User: The target is N-acetylglutamate synthase from Actinomycetes, possibly one domain of it: MGVSAMTTFDYDGRVFVSVDHDAGDGAEPLRGHYHQRGDLVWAEITGGPVRHGRLAGTCDAQGVVRFAYLEVLTDGTIVVGECESRPERLPDGRIRLREQWRRHGPRQDSGVSVIEEAAPALAAGQESRRRV

The starting design is a 78-residue minibinder: MEFLLNLLKNKLDLTKDEIEKEIKEEGLKIREIVEKNYPDESKEELKKMVRIIIKVLYPIFRDDKKLDKLIDKLFEEQ

Predicted starting complex, target first:
């Protein structure tokens, strides 16, 4: 009965993984290790083409995080952008984030993406995401 | 690139005065990195990139108007 929509989201200590259906051949999925102190949210980003990345921003009462991000890619490319993530709770209590992002610099573009809290191995068969 | 990686250390324990001082000092280095790596970008786009990097590095600095003034100052060449 909408109780989850009334509660704050706590990101501290959670790990999020990309759920792209076109996850590449042999590519490691992106991972974000999230932290939170009050309304301040930050994370370390690794995996895929990302050698090292970081995001930081603020979380509102509905769990929407508005953040800036910086990624240093394995080819040396520097990516900077902004993002708004909107949380949803999955039936098992994990968090899914729907991201609306914008990149700045030489390849300016915008887009949407979805990341989900990493699932325990025992529950992997019940969730809809599969490696493709 | 090594400079940016070192700056990604957590800055959550700085005082407001320390943050402003660091933004003034590290901001010039960040500007130089962005200018060197993206020499064909407009000054306005370079400012946006520097702003984003500073927000990632110093997330407890939430005064956006003061940040914009500090960034404008970083790009002044008198």
């Amino acid at each position: 009965m909408g109780v989850s929509a009334m509660t704050t989201f706590d990101y501290d200590g959670r790990v999020f993984v990309s759920v792209d259906h076109d996850a590449g051949d042999g590519a490691e999925p992106l991972r974000g290790h999230y932290h939170q102190r009050g309304d301040l949210v930050w994370a370390e980003i690794t995996g895929g083409p990302v050698r090292h990345g970081r995001l930081a921003g603020t979380c509102d009462a509905q769990g929407v995080v508005r953040f800036a991000y910086l990624e240093v890619l394995t080819d040396g490319t520097i990516v900077v952008g902004e993002c708004e993530s909107r949380p949803e709770r999955l039936p098992d209590g994990r968090i899914r984030l729907r991201e609306q992002w914008r990149r700045h610099g030489p390849r300016q573009d915008s887009g949407v993406s979805v990341i989900e809290e990493a699932a325990p191995a025992l529950a992997a068969g019940q969730e809809s995401r599969r490696r493709v | 690139m090594e400079f940016l990686l070192n700056l990604l250390k957590n800055k959550l324990d700085l005082t407001k005065d320390e943050i402003e001082k660091e933004i003034k000092e590290e901001g010039l280095k960040i500007r130089e990195i962005v200018e060197k790596n993206y020499p064909d970008e407009s000054k306005e786009e370079l400012k946006k990139m520097v702003r984003i990097i500073i927000k990632v590095l110093y997330p407890i600095f939430r005064d956006d108007k003061k940040l914009d003034k500090l960034i404008d100052k970083l790009f002044e060449e008198q």

Where does it sit?

Advisor: It lies across the target's strands. Binder helix 1 meets target H52, R54, L70 and V72, while helix 3 covers target A68, L70 and V80 and reaches the H104 loop. All structures here, and all gains or losses in binding, are computed, with no measurement to confirm them.

User: The first mutant is I52V with P59D. Binder I52 touches target V80, G81, E82 and H104, and loop residue P59 touches target L40 and A56. What happens?

Advisor: It is a far poorer predicted binder. Valine loses target E82 and H104, and aspartate loses A56. Reduced packing and a charge beside target L40 may both hurt.

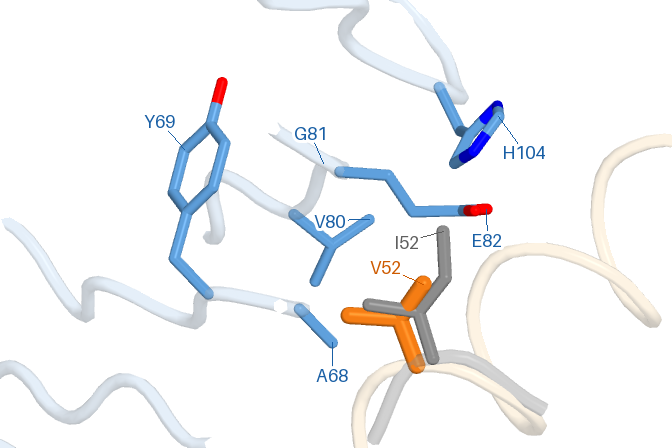
Binder I52V, with the old side chain gray, the new one orange, and target residues including V80 and H104 blue. Dashes in these pictures mark polar contacts in a single prediction; the text follows the consensus of the predictions, so the two can differ.

User: What about I52T in helix 3 with L5E in helix 1, where the leucine rests on target H52 and V72?

Advisor: This comes out ahead in the prediction and becomes the best design so far. E5 keeps both contacts and adds a salt bridge to target R51, while T52 hydrogen-bonds to target H104. Either polar pairing could explain the gain.

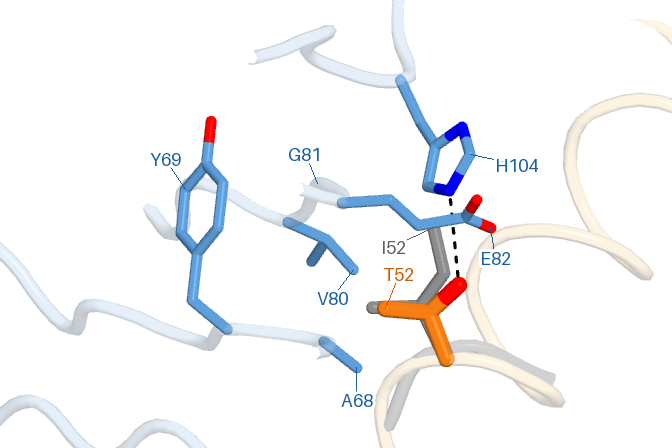
Binder I52T beside target A68, V80 and H104.

User: Building on that, what do N37L, Y38I and I53W do? N37 and Y38 touch target I78, the tyrosine also bonding to its backbone, and I53 lies against target L70 and V80.

Advisor: Together they are predicted to be very harmful, and no reliable binding position emerges. Crowding by tryptophan or the loss of tyrosine's hydrogen bond could be responsible.

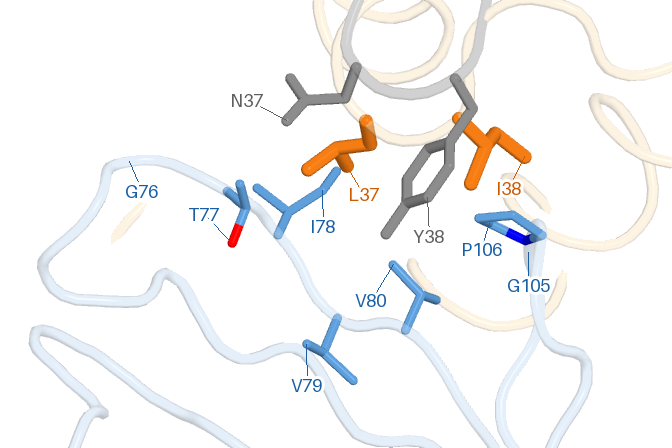
Binder N37L and Y38I, overlaid on the earlier pose, near target I78 and P106.

User: And N37Q, E45K, I53V and R62P? E45 bonds to the backbone of target G105, and R62 pairs with target D39.

Advisor: The mutant is far inferior by the score. Both polar links disappear, and the shorter V53 no longer reaches target L70, so several losses probably add up.

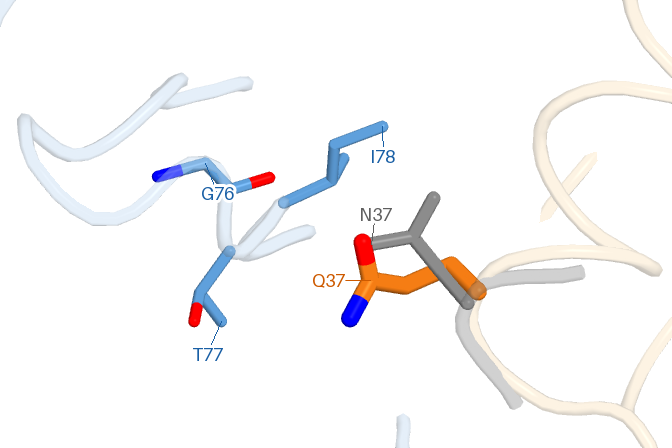
Binder N37Q beside target T77 and I78.

User: How about L12A, V34Y and N37V? Loop residue L12 touches target W42, while V34 in helix 2 has no stable partner.

Advisor: It falls far behind in the prediction and cannot be placed confidently on the target, leaving no contacts to explain why.

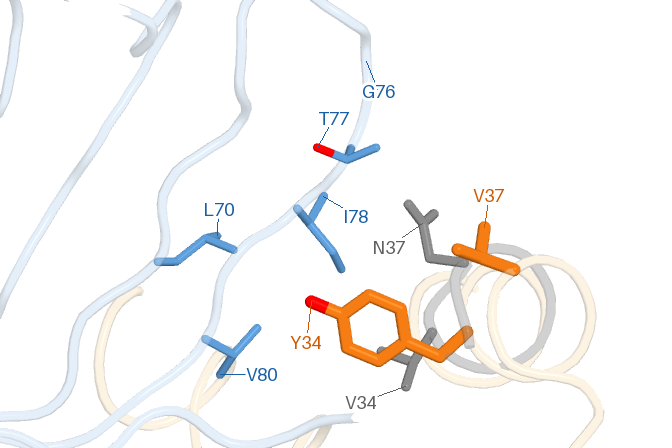
Binder N37V and V34Y, overlaid on the earlier pose, near target L70, I78 and V80.

User: Suppose E5L, T52I and R62Y replace the partners of target R51, H104 and D39?

Advisor: That gives a much poorer predicted binder. Both salt bridges and the hydrogen bond to target H104 go, and Y62 only grazes target T58. Hydrophobic packing apparently cannot make up for them.

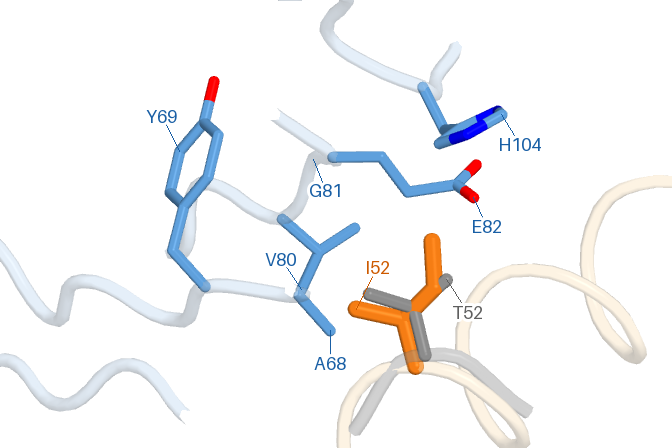
Binder T52I beside target V80, E82 and H104.

User: What of N6L, M49L and T52A? N6 has no lasting contact, M49 touches target H104 and G105, and T52 bonds to that histidine.

Advisor: The set is predicted to be strongly harmful. L49 trades target G105 for V80, and A52 hardly reaches the surface, suggesting alanine is too small here.

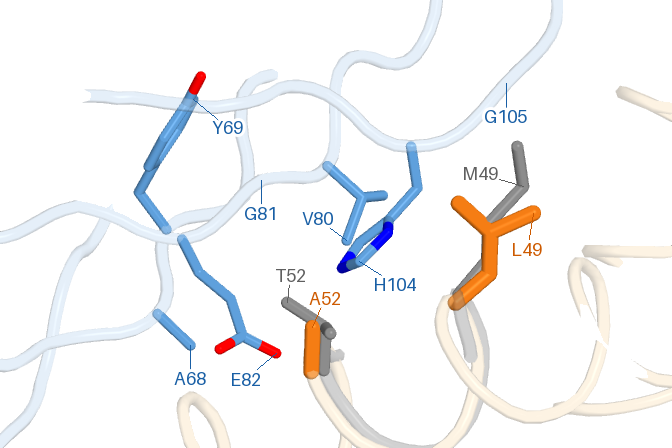
Binder T52A and M49L near target V80, H104 and G105.

User: Next are L4R, I53M and P59A. L4 skims target I78, I53 covers target L70 and V80, and P59 meets target L40 and A56.

Advisor: This is inferior by the score. M53 keeps its partners, but R4 has none and A59 makes little contact. Helix 1 also loses its polar links to target R51 and R54, perhaps because it shifts.

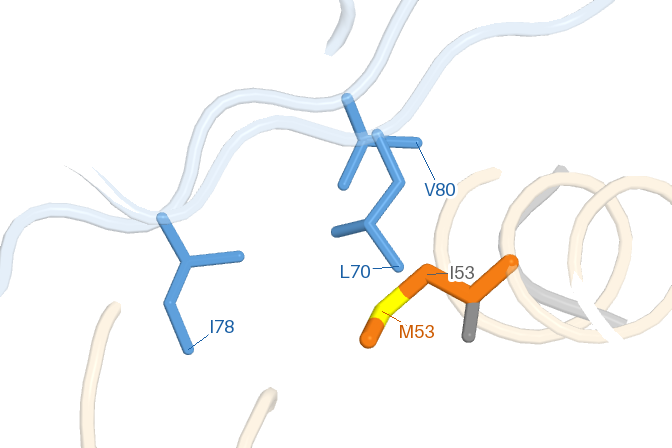
Binder I53M beside target L70, I78 and V80.

User: And E26N, E32Q and I60T? Neither helix 2 glutamate holds the target, and loop residue I60 brushes target R37 and L40.

Advisor: It is a better predicted binder and is carried forward as the best design so far. N26 and Q32 make no steady contact, and T60 just brushes target L40, so their contacts do not explain the gain.

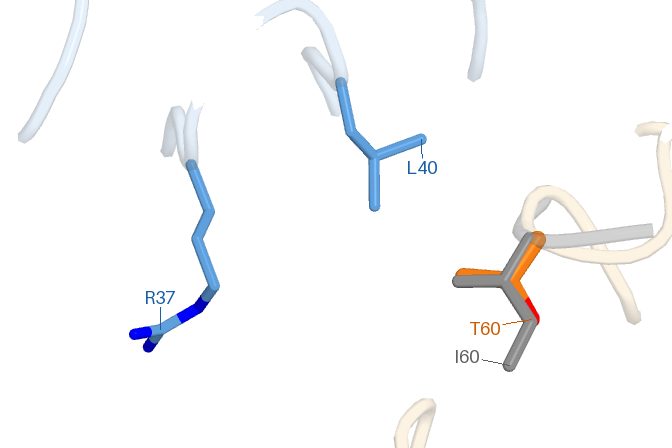
Binder I60T near target R37 and L40.

User: What follows from E5H, E41K, E45D and K55T? E5 pairs with target R51, E41 and E45 engage the target's G105 loop, and K55 grazes target A56 and A68.

Advisor: The mutant comes out far behind in the prediction. H5 loses the salt bridge and D45 the bond to target G105. K41 bonds to the backbone of target P106, which seems insufficient compensation.

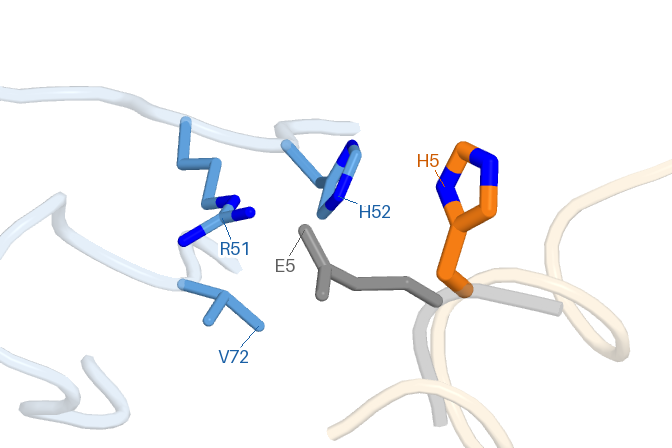
Binder E5H beside target R51, H52 and V72.

User: Consider E5L, L12K, T52I and L57F. The first three old residues engage target R51, W42 and H104, respectively, while L57 just reaches target R54.

Advisor: The combination is predicted to be harmful. F57 gains packing against target L70, but K12 leaves target W42, and the polar bonds at binder positions 5 and 52 vanish, probably outweighing it.

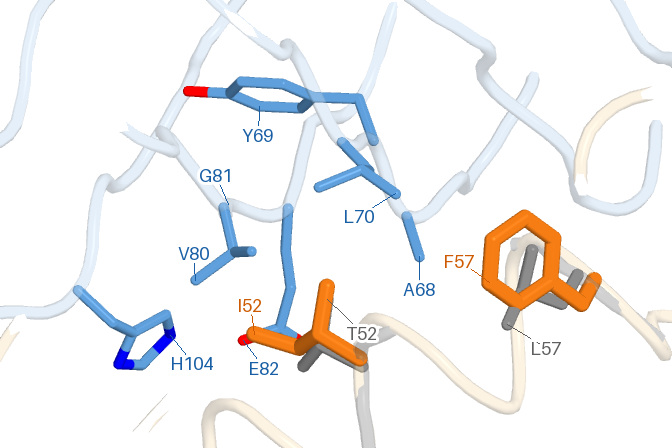
Binder T52I and L57F near target L70, V80 and H104.

User: How do N10E and I53Y fare? N10 lightly touches target R54, and I53 sits on target L70 and V80.

Advisor: By the score, the mutant is far inferior. E10 and Y53 keep those neighbours, but binder N37 loses target I78 and binder L8 stops packing against target R54. The bulky ring may push them away.

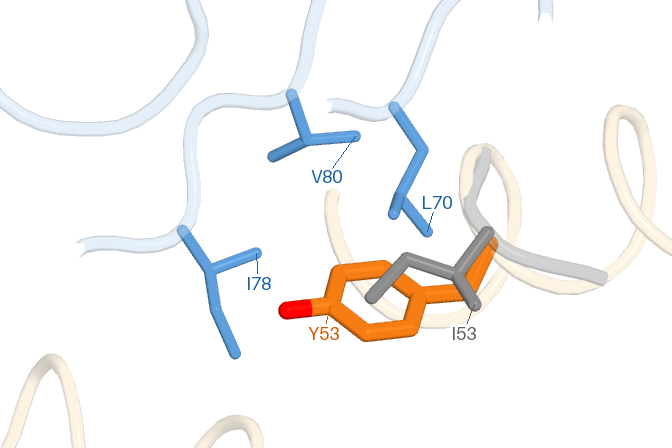
Binder I53Y beside target L70, I78 and V80.

User: What about E5Y, L8K, E41D and P59Q? L8 nestles among target H52, R54 and L70, with a backbone hydrogen bond to R54. The others' partners include target R51, G105 and L40.

Advisor: This is a far poorer predicted binder. K8 retains only target H52, Y5 loses the salt bridge, and D41 loses target G105, though Q59 keeps its contacts. Lysine's charge plausibly suits neither target L70 nor R54.

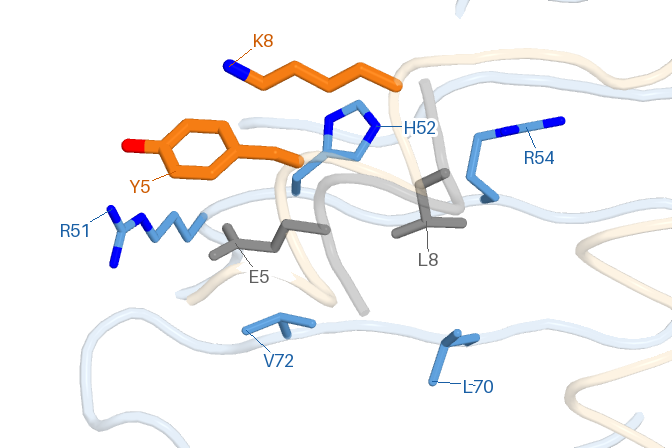
Binder L8K and E5Y near target R51, H52, R54 and L70.

User: And D13E, I33V and K48R? Of these, only K48 reaches the target, faintly, at H104.

Advisor: They are predicted to be harmless but bring no clear gain, so they are not kept. R48 rests on target H104 and V33 grazes target I78. Such conservative swaps may simply change too little.

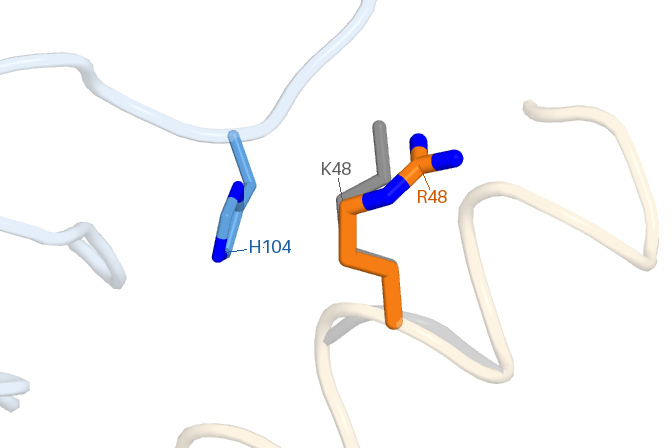
Binder K48R beside target H104.

User: What if K48R comes with M1S, E2A and L8M? M1 touches target V72 and I78, E2 has no regular partner, and L8 meets target H52, R54 and L70.

Advisor: The set is predicted to be helpful, making this the best design so far. M8 keeps leucine's contacts and adds target G53, R48 leans on target H104, and S1 makes only glancing contact. Flexible methionine may fit more closely, though its effect is not isolated.

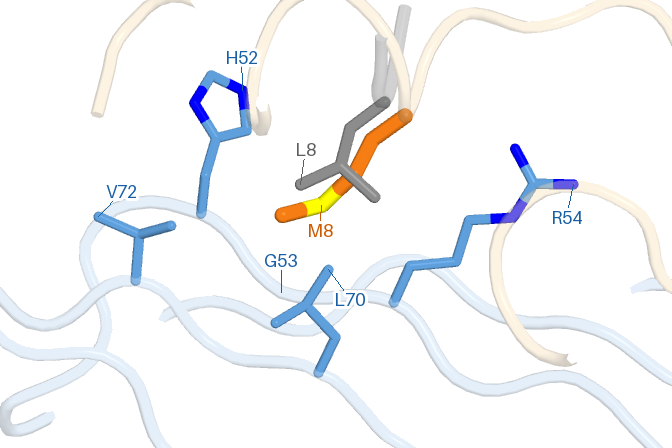
Binder L8M among target H52, G53, R54 and L70.

User: From there, what do M8S, N37V and I53L do? M8 has those contacts, N37 bonds to the backbone of target I78, and I53 covers target L70 and V80.

Advisor: They put the design far behind in the prediction. S8 bonds to target H52 but gives up the packing, and valine cannot supply asparagine's hydrogen bond. Either loss could matter, while L53 keeps its partners.

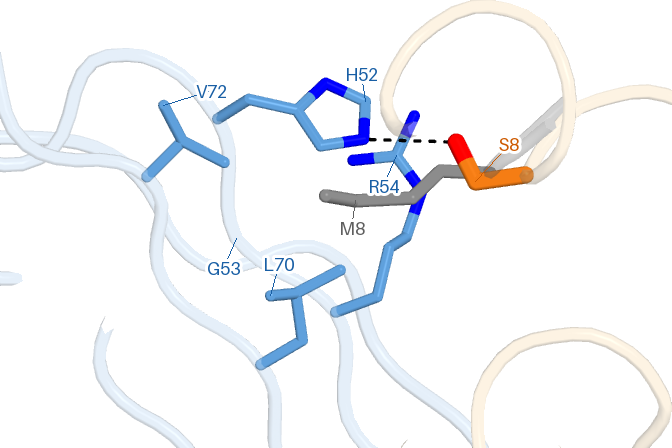
Binder M8S near target H52, R54 and L70.

User: And M8L, N37K, R48K and T52K? M8 reaches target G53, N37 holds target I78, and R48 and T52 both meet target H104.

Advisor: The result is a poorer predicted binder, even though K52 bonds to target H104 and adds a salt bridge to E82. L8 loses target G53, and binder positions 37 and 45 lose their bonds to the target backbone, which may cost more.

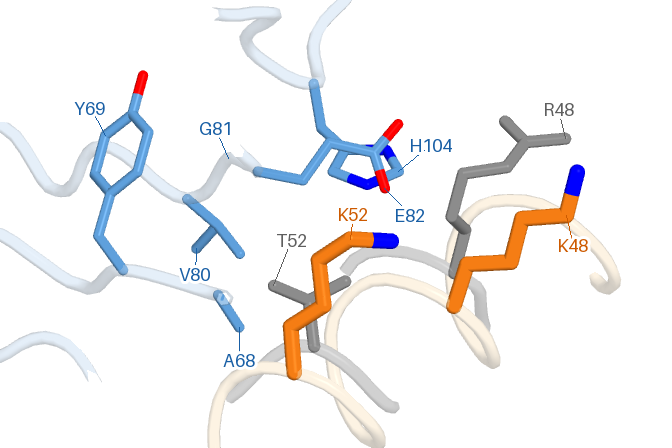
Binder T52K and R48K near target V80, E82 and H104.

User: How about L12Y, E45S and M49H? L12 touches target W42, E45 bonds to target G105, and M49 lies on target H104 and G105.

Advisor: It is inferior by the score. Y12 adds hydrogen bonds to target E44 and R54, but S45 and H49 both let go of target G105, suggesting that the hold on this loop matters.

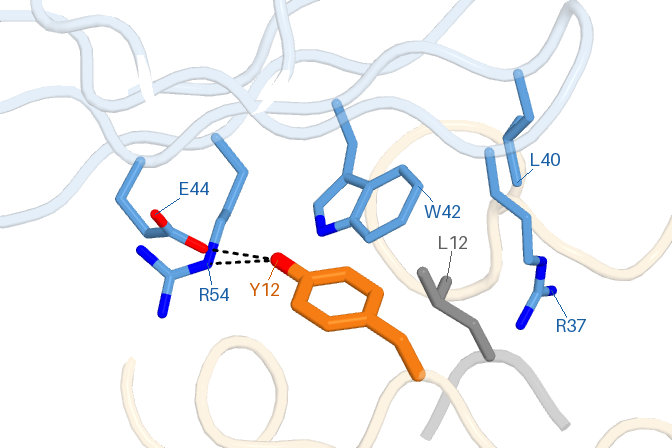
Binder L12Y beside target W42, E44 and R54.

User: Which design is best overall, and what does this target want?

Advisor: The best carries M1S, E2A, L5E, L8M, E26N, E32Q, K48R, I52T and I60T. It has a confidently modelled interface and is a far better predicted binder than the start: SAFLENLMKNKLDLTKDEIEKEIKENGLKIRQIVEKNYPDESKEELKRMVRTIIKVLYPTFRDDKKLDKLIDKLFEEQ

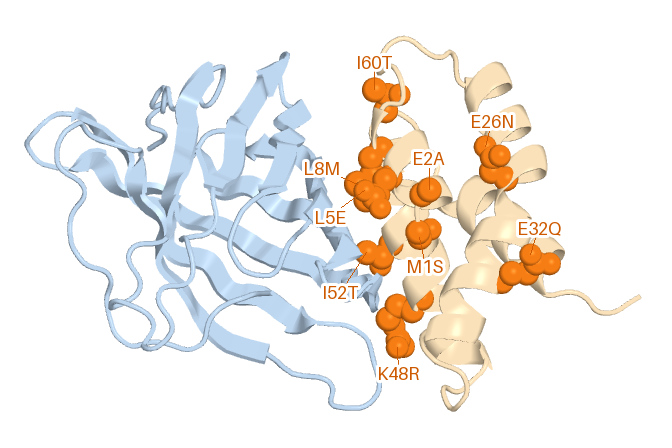
The final complex, with the target pale blue, the binder pale orange and side chains that differ from the start as orange spheres.

The predictions favor a hydrophobic centre, with binder M8, I53 and V56 around target L70, flanked by binder L12 on target W42 and binder P59 on target L40. Around it they favor matched polar groups: binder E5 and R62 for target R51 and D39, binder T52 for target H104, binder N37 and Y38 for the backbone of target I78, and binder E45 for that of target G105.

They disfavor lysine or serine at binder position 8 and giving up those polar links. Every mutant replacing binder N37, I53 or P59 also falls behind. Because the mutations come in groups, each single-position preference remains an inference.